# Substitutions in an antibody Fv modelled against a Persephonella phage-related protein

The target was a phage-related protein from Persephonella: MAEILVLTDDKVYRLYILDSVVKDIDKLKDKRSIKSIKIGIGRLAERIPNKPEQWESIKGCENLFELKIKPYRLACYVKGMDILILHIWRVQKNMSKQKRVDIEKACRIAKEVKDEFEKLVRGI

The starting Fv, numbered sequentially along its heavy (HC) and light (LC) chains, was: VH: EVQLQQSGPELVKPGASVKISCKASGYTSPFILINWMKQSPEKSLEWIGEIDMGKGKTTDNQKFKAKATLTVDKSSSTAYMQLKSLTSEDSAVYYCARSTGDYWGQGTSVTVSS VL: DIVLTQSPASLAVSLGQRATISCRASESIKGSYFFLFQWYQQKPGQPPKVLIYAADILQSGVPARFSGSGSGTDFSLNIHPVEEDDIAMYFCQQRYGRRITFGGGTKLEIK

This is the structural model for those sequences.
Amino acid sequence: MAEILVLTDDKVYRLYILDSVVKDIDKLKDKRSIKSIKIGIGRLAERIPNKPEQWESIKGCENLFELKIKPYRLACYVKGMDILILHIWRVQKNMSKQKRVDIEKACRIAKEVKDEFEKLVRGI
Amino acid sequence: EVQLQQSGPELVKPGASVKISCKASGYTSPFILINWMKQSPEKSLEWIGEIDMGKGKTTDNQKFKAKATLTVDKSSSTAYMQLKSLTSEDSAVYYCARSTGDYWGQGTSVTVSS
Amino acid sequence: DIVLTQSPASLAVSLGQRATISCRASESIKGSYFFLFQWYQQKPGQPPKVLIYAADILQSGVPARFSGSGSGTDFSLNIHPVEEDDIAMYFCQQRYGRRITFGGGTKLEIK
């Protein structure tokens, strides 16, 4: 099971990330993309975006949302003021099948980590 | 704006105890983690531990477990660090800071002198 | 605990030149490009002030002549051009695994 890492504290939202997502970001090799992701995550710690082009619920997956940082998406599980980033993928033009696969993966990961995450949130 | 106000300088004798306060104000987060650091005269920084202002739960550096006790008074939004059995090696400036490091108290000088 | 080793301990640089400060971690810092690795400046009589977070993101209000780079075990802080206001101590810090450690510090002076 992937390890849950605490990213922020003492912000409006407490952010967490799976170590698997950190490894996926490390594989990008594109410094501009990595920096954009860092900035987008930093903004999420202060405020959930209120525009659907930035933040949108994932249908069929309880408490799961996508944070949109073009061309990337981050699946975020929300429990009150605690947010777990659990999956990242790149969106490419005309790749709707790949997007469905990544959404299904995010939902599966959320089910797998839900109990551990909610237990960690209560202990903080 | 977040502010961390620490108590004033302490001049104490060996073997005594001292309790340093850190009052937090201006924060908007329901979760506030306060970290304590020691800075010796040779400029090195050491992490002592972290306390959750809301729950009082601590995470301590094992090196300081016998030396320092972290507490919180939720009603006054004040974190405390008690240093006991003081020796000259405890003479330092002590800081409280928010865990992200973006806000620090002004520092509290502790001088242990015989 | 992750040990951070800074080098050099002291650095003298002429005004307008480049200062480079290195920080080496005893083990890889996963996610060092998030909020888990930071650079601080500390002037005499003041608390530390964050300059760079997430290894390479400039804190708001910090001049663009400061920059950070690196990942894994090797990190650098660059100051170019060096100005008189930059005379200070500089520290790296990591908080991966929720146990905070600092580098030993680097004193920057003007030649």

All structures and changes in binding came from computation, not from experiment.

## HC D102Y and LC F34R

The first mutant replaced Asp102 in CDR-H3 and Phe34 in CDR-L1, neither of which had assignable contacts because the starting Fv lacked a reliable binding pose. It ranked worse than the start and was discarded. Its own pose was also uncertain, leaving the decline unexplained.

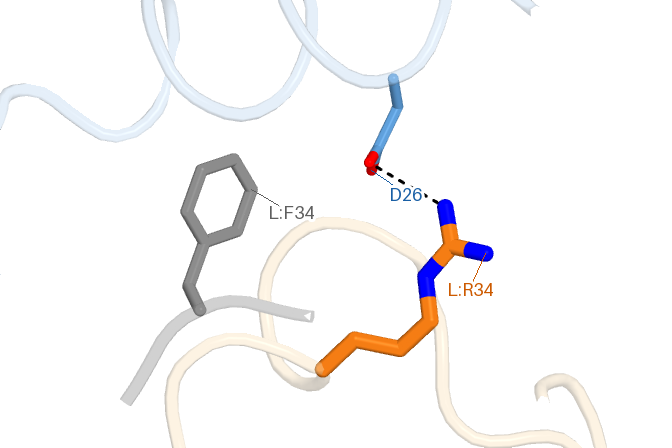
LC F34R near target Asp26, with the earlier binder superposed, the old side chain gray, the new one orange and the target blue. In every panel, a dashed line is a polar contact in that particular model; the text follows the consensus of the predictions, so the two can differ.

## HC S29D and T100D

Aspartates replaced Ser29 in CDR-H1 and Thr100 in CDR-H3, whose partners were likewise unknown. Predicted binding was about the same, and the parent sequence stayed. The added negative charges produced no dependable pose.

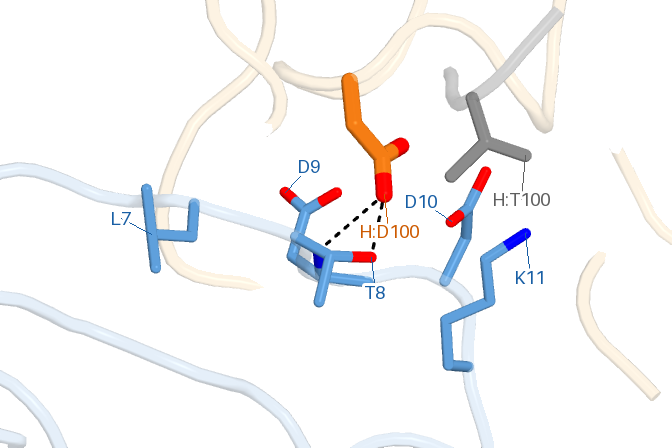
HC T100D beside target residues Leu7 to Lys11.

## HC R98H and LC I57Y

These substitutions altered Arg98 in CDR-H3 and Ile57 in CDR-L2, again without known contacts. The mutant underperformed in silico and was set aside. With its placement unresolved, no structural cause could be offered.

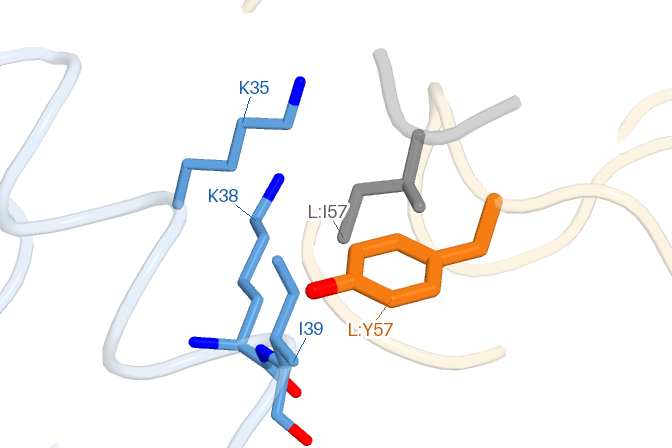
LC I57Y with target Lys35, Lys38 and Ile39.

## HC P30S

Serine replaced Pro30 in CDR-H1, which had no established partner. The ranking hardly moved, so proline was kept. The more flexible residue did not settle the Fv on the target.

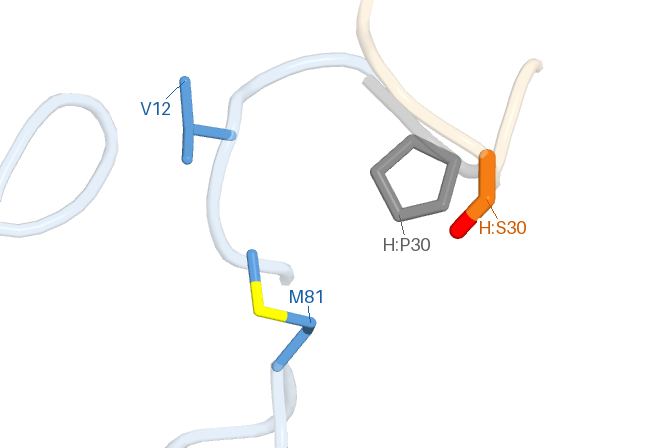
HC P30S with target Val12 and Met81.

## HC D102I

Asp102, still without defined contacts, was changed on its own to isoleucine. This mutant was predicted to bind far better and became the parent sequence. A credible pose emerged, with Ile102 against target Lys11. Removing a negative charge near target Asp9 and Asp10 may have relieved repulsion while adding nonpolar contact. Tyrosine had also removed that charge, but its size or the accompanying LC F34R could have masked any benefit.

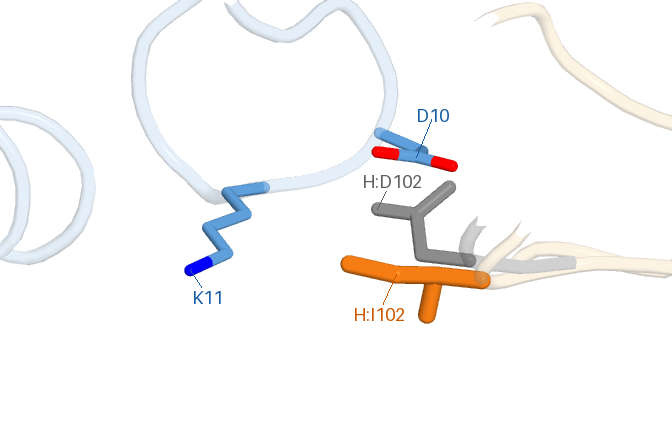
HC D102I with target Asp10 and Lys11, the earlier binder superposed.

## LC F34R

Arginine alone now replaced Phe34, which lay against target Leu7, Ile17, Val22, Ile25 and Ile41. Predicted binding was far weaker, and phenylalanine was retained. The mutant no longer had a reliable pose, probably because this hydrophobic patch could not accommodate a charged side chain in place of an aromatic ring.

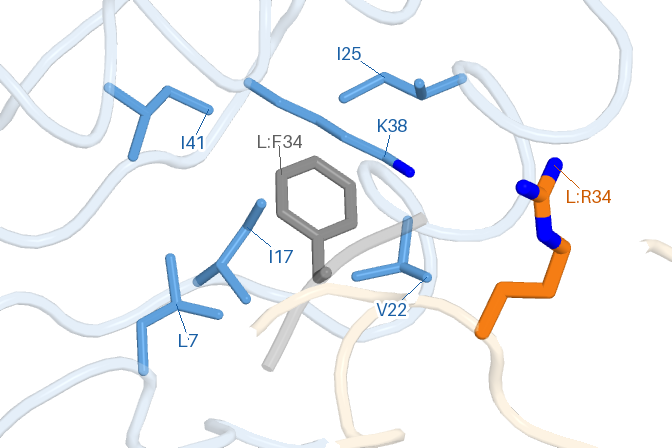
LC F34R superposed on the earlier pose, with target Leu7, Ile17, Val22, Ile25, Lys38 and Ile41.

## HC D52G and LC G31K

Asp52 in CDR-H2 had grazed target Gly123 and Ile124, and Gly31 in CDR-L1 had brushed target Val22 and Asp26. The mutant ranked level with the parent sequence and was not adopted. Gly52 only skimmed Ile124, and Lys31 found no lasting partner despite the nearby acid. A few contacts were lost elsewhere, including LC Phe34 with target Ile17, at no evident cost.

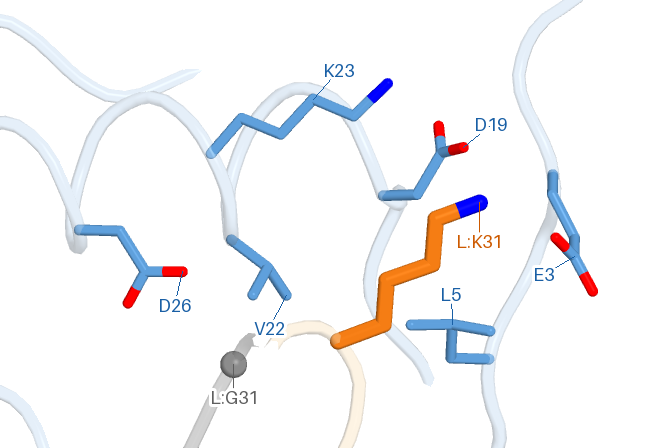
LC G31K with target Glu3, Leu5, Asp19, Val22, Lys23 and Asp26.

## LC G31L and L36F

Both substitutions enlarged CDR-L1 residues: Gly31, in marginal contact with target Val22 and Asp26, and Leu36, which had no consistent partner. The mutant outperformed the parent sequence by a wide margin in silico and replaced it.

In a shifted pose, Leu31 rested on target Lys31 and Ile34 and hydrogen-bonded through its backbone to Asp26, while Phe36 covered target Leu5, Leu7 and Val22. CDR-H3 also rearranged its hydrogen bonds to target Asp9. Greater burial of nonpolar surface probably explained the gain, although neither substitution was tested alone.

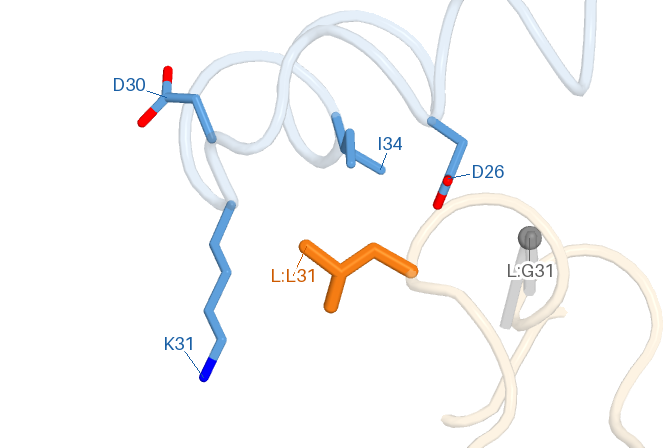
LC G31L with target Asp26, Asp30, Lys31 and Ile34, the earlier binder superposed.

## HC Y103K and LC F35S

Tyr103 in CDR-H3 had leaned on target Asp10, and Phe35 in CDR-L1 on target Ile25 and Lys38. The mutant was predicted to bind worse and was dropped. The pose moved, and Lys103 merely grazed Asp10 without forming a salt bridge, while Ser35 scarcely reached target Leu7. Lost aromatic packing at either site could have been responsible.

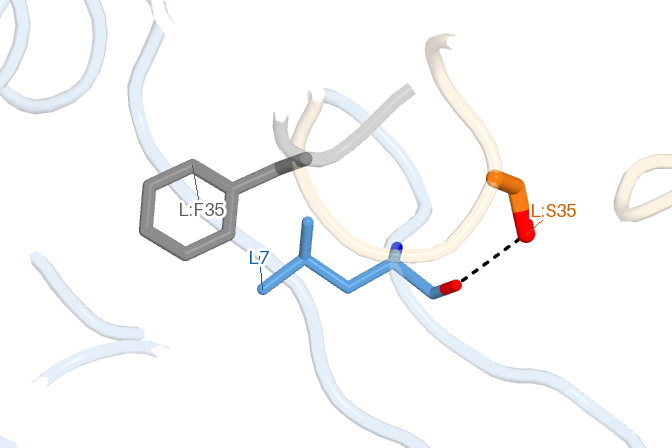
LC F35S with target Leu7, the earlier binder superposed.

## HC P30R and I32F

In CDR-H1, Pro30 had sat against target Val121, Arg122 and Gly123, whereas Ile32 made no persistent contact. Predicted binding was essentially unchanged, and the parent sequence stood. Arg30 formed a salt bridge with target Asp82 but also pressed against the like-charged Arg14, effects that may have cancelled. Phe32 made only glancing contact with target Leu120.

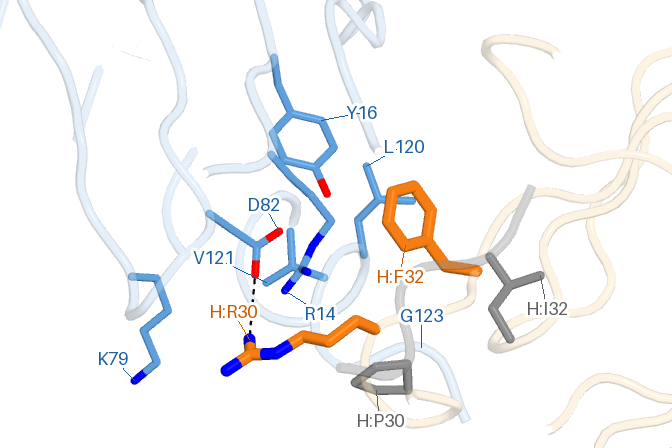
HC P30R and I32F with target Arg14, Tyr16, Lys79, Asp82, Leu120, Val121 and Gly123.

## HC P30R and LC K30D

Arginine again replaced HC Pro30, next to target Val121 to Gly123, while aspartate replaced Lys30 in CDR-L1, which had touched target Asp26. The mutant ranked about the same and was not carried forward. Arg30 hydrogen-bonded to the backbone of Val121 and Gly123 but remained near target Arg14, and LC Asp30 faced Asp26. These like-charge pairings may have offset the new bonds.

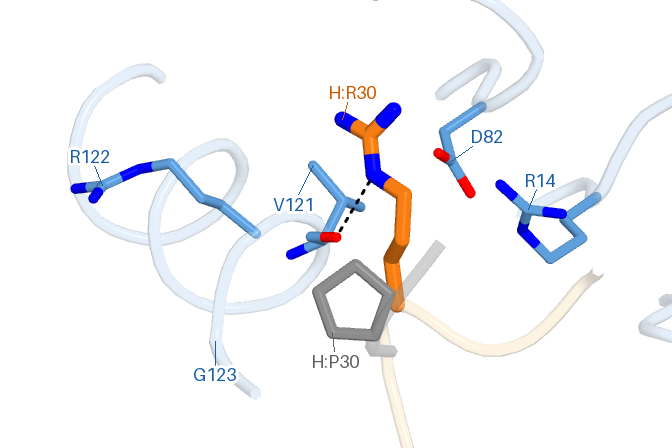
HC P30R with target Arg14, Asp82, Val121, Arg122 and Gly123.

## LC F35A and Y96V

Smaller residues replaced Phe35, which contacted target Ile25 and Lys38, and Tyr96 in CDR-L3, which covered target Leu5 and Val22. The mutant ranked far worse, so both rings were kept. The pose shifted, Ala35 hardly reached target Leu7, and Val96 had no stable contact. The short side chains probably left the hydrophobic surface poorly filled, though their separate effects were unknown.

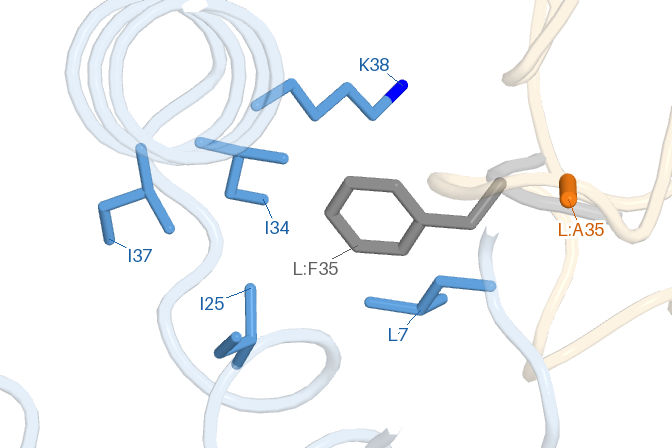
LC F35A with target Leu7, Ile25, Ile34, Ile37 and Lys38.

## HC T28P and P30R

Proline replaced Thr28, a CDR-H1 residue without a regular partner, and arginine replaced Pro30, which adjoined target Val121 to Gly123. Predicted binding was stronger, and this mutant became the parent sequence.

Pro28 only brushed target Arg14, while Arg30 hydrogen-bonded to the Val121 backbone without the earlier like-charge contact. HC Phe31 exchanged packing on target Tyr16 and Leu120 for a backbone hydrogen bond with Ile124, and HC Ile32 settled onto Leu120 and Val121. Since P30R had brought no gain in its other pairings, Pro28 may have helped by shaping the loop, but it was never tested alone.

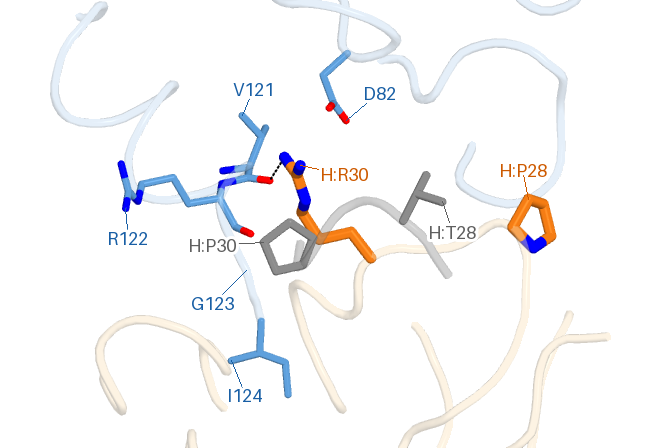
HC T28P and P30R with target Asp82 and Val121 to Ile124.

## HC R30M and T100Q

Arg30 had bonded to the target Val121 backbone, while Thr100 had packed against target Thr8 and Asp9 and hydrogen-bonded to Asp9 through both backbone and side chain. The mutant underperformed severely in silico and was rejected.

The pose changed, leaving Met30 in slight contact with target Arg122. Gln100 bonded to Thr8 and lay against Asp10, giving up Asp9. HC Phe31 and Ile32 also lost their recently gained contacts. Disruption of either hydrogen-bonding site, or both, plausibly caused the decline.

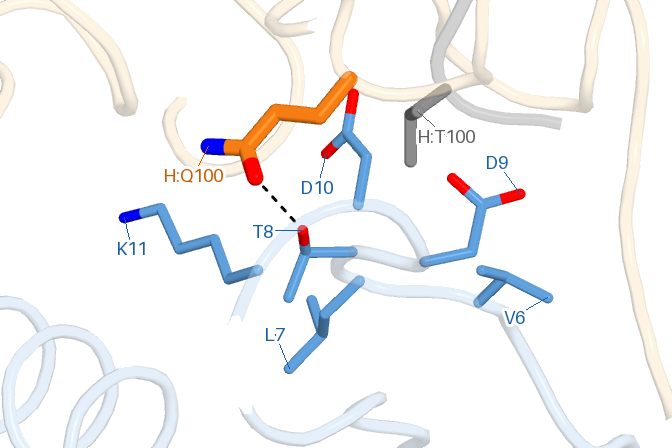
HC T100Q with target residues Val6 to Lys11.

## The final design and the target's preferences

The best design carried HC T28P, P30R and D102I with LC G31L and L36F. It had a confidently modelled interface and was predicted to bind far better than the start.

Its sequence was: VH: EVQLQQSGPELVKPGASVKISCKASGYPSRFILINWMKQSPEKSLEWIGEIDMGKGKTTDNQKFKAKATLTVDKSSSTAYMQLKSLTSEDSAVYYCARSTGIYWGQGTSVTVSS VL: DIVLTQSPASLAVSLGQRATISCRASESIKLSYFFFFQWYQQKPGQPPKVLIYAADILQSGVPARFSGSGSGTDFSLNIHPVEEDDIAMYFCQQRYGRRITFGGGTKLEIK

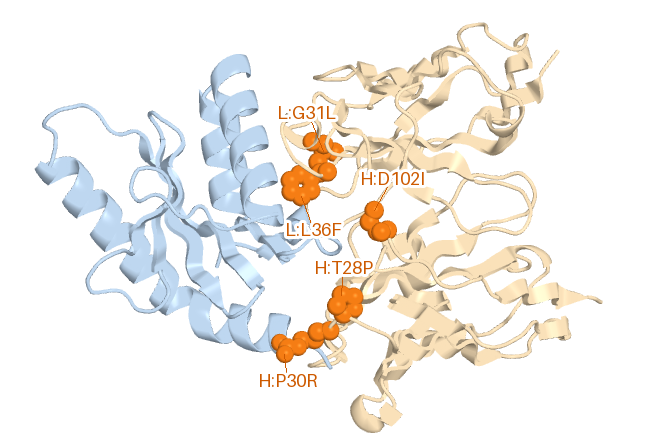
The final complex, with the target pale blue, the binder pale orange and the substituted side chains as orange spheres.

The predictions favored large aromatic residues at LC 35, 36 and 96 over the hydrophobic surface formed by target Leu5, Leu7, Val22 and Ile41. Phe34 and Leu31 in the LC were also preferred, although neither kept a clear contact in the final model. Around this surface, LC Asp56 paired with target Lys38, and LC Arg95 and Arg98 bonded to the target backbone at Ile4, Val6 and Leu7.

At the acidic target loop, the models favored HC Arg98, Ser99 and Thr100 bonding to Asp9, with the uncharged HC Ile102 and Tyr103 against Asp10. At the target's C-terminal end, they favored HC Pro28 together with Arg30, with backbone hydrogen bonds to Val121 and Ile124 and nonpolar packing by HC 31 to 33.

The predictions argued against aspartate at HC 102 and arginine at LC 34. Paired substitutions further cautioned against shrinking the LC aromatic residues or replacing HC Arg30 and Thr100, and charges added simply near an opposite charge brought no predicted gain.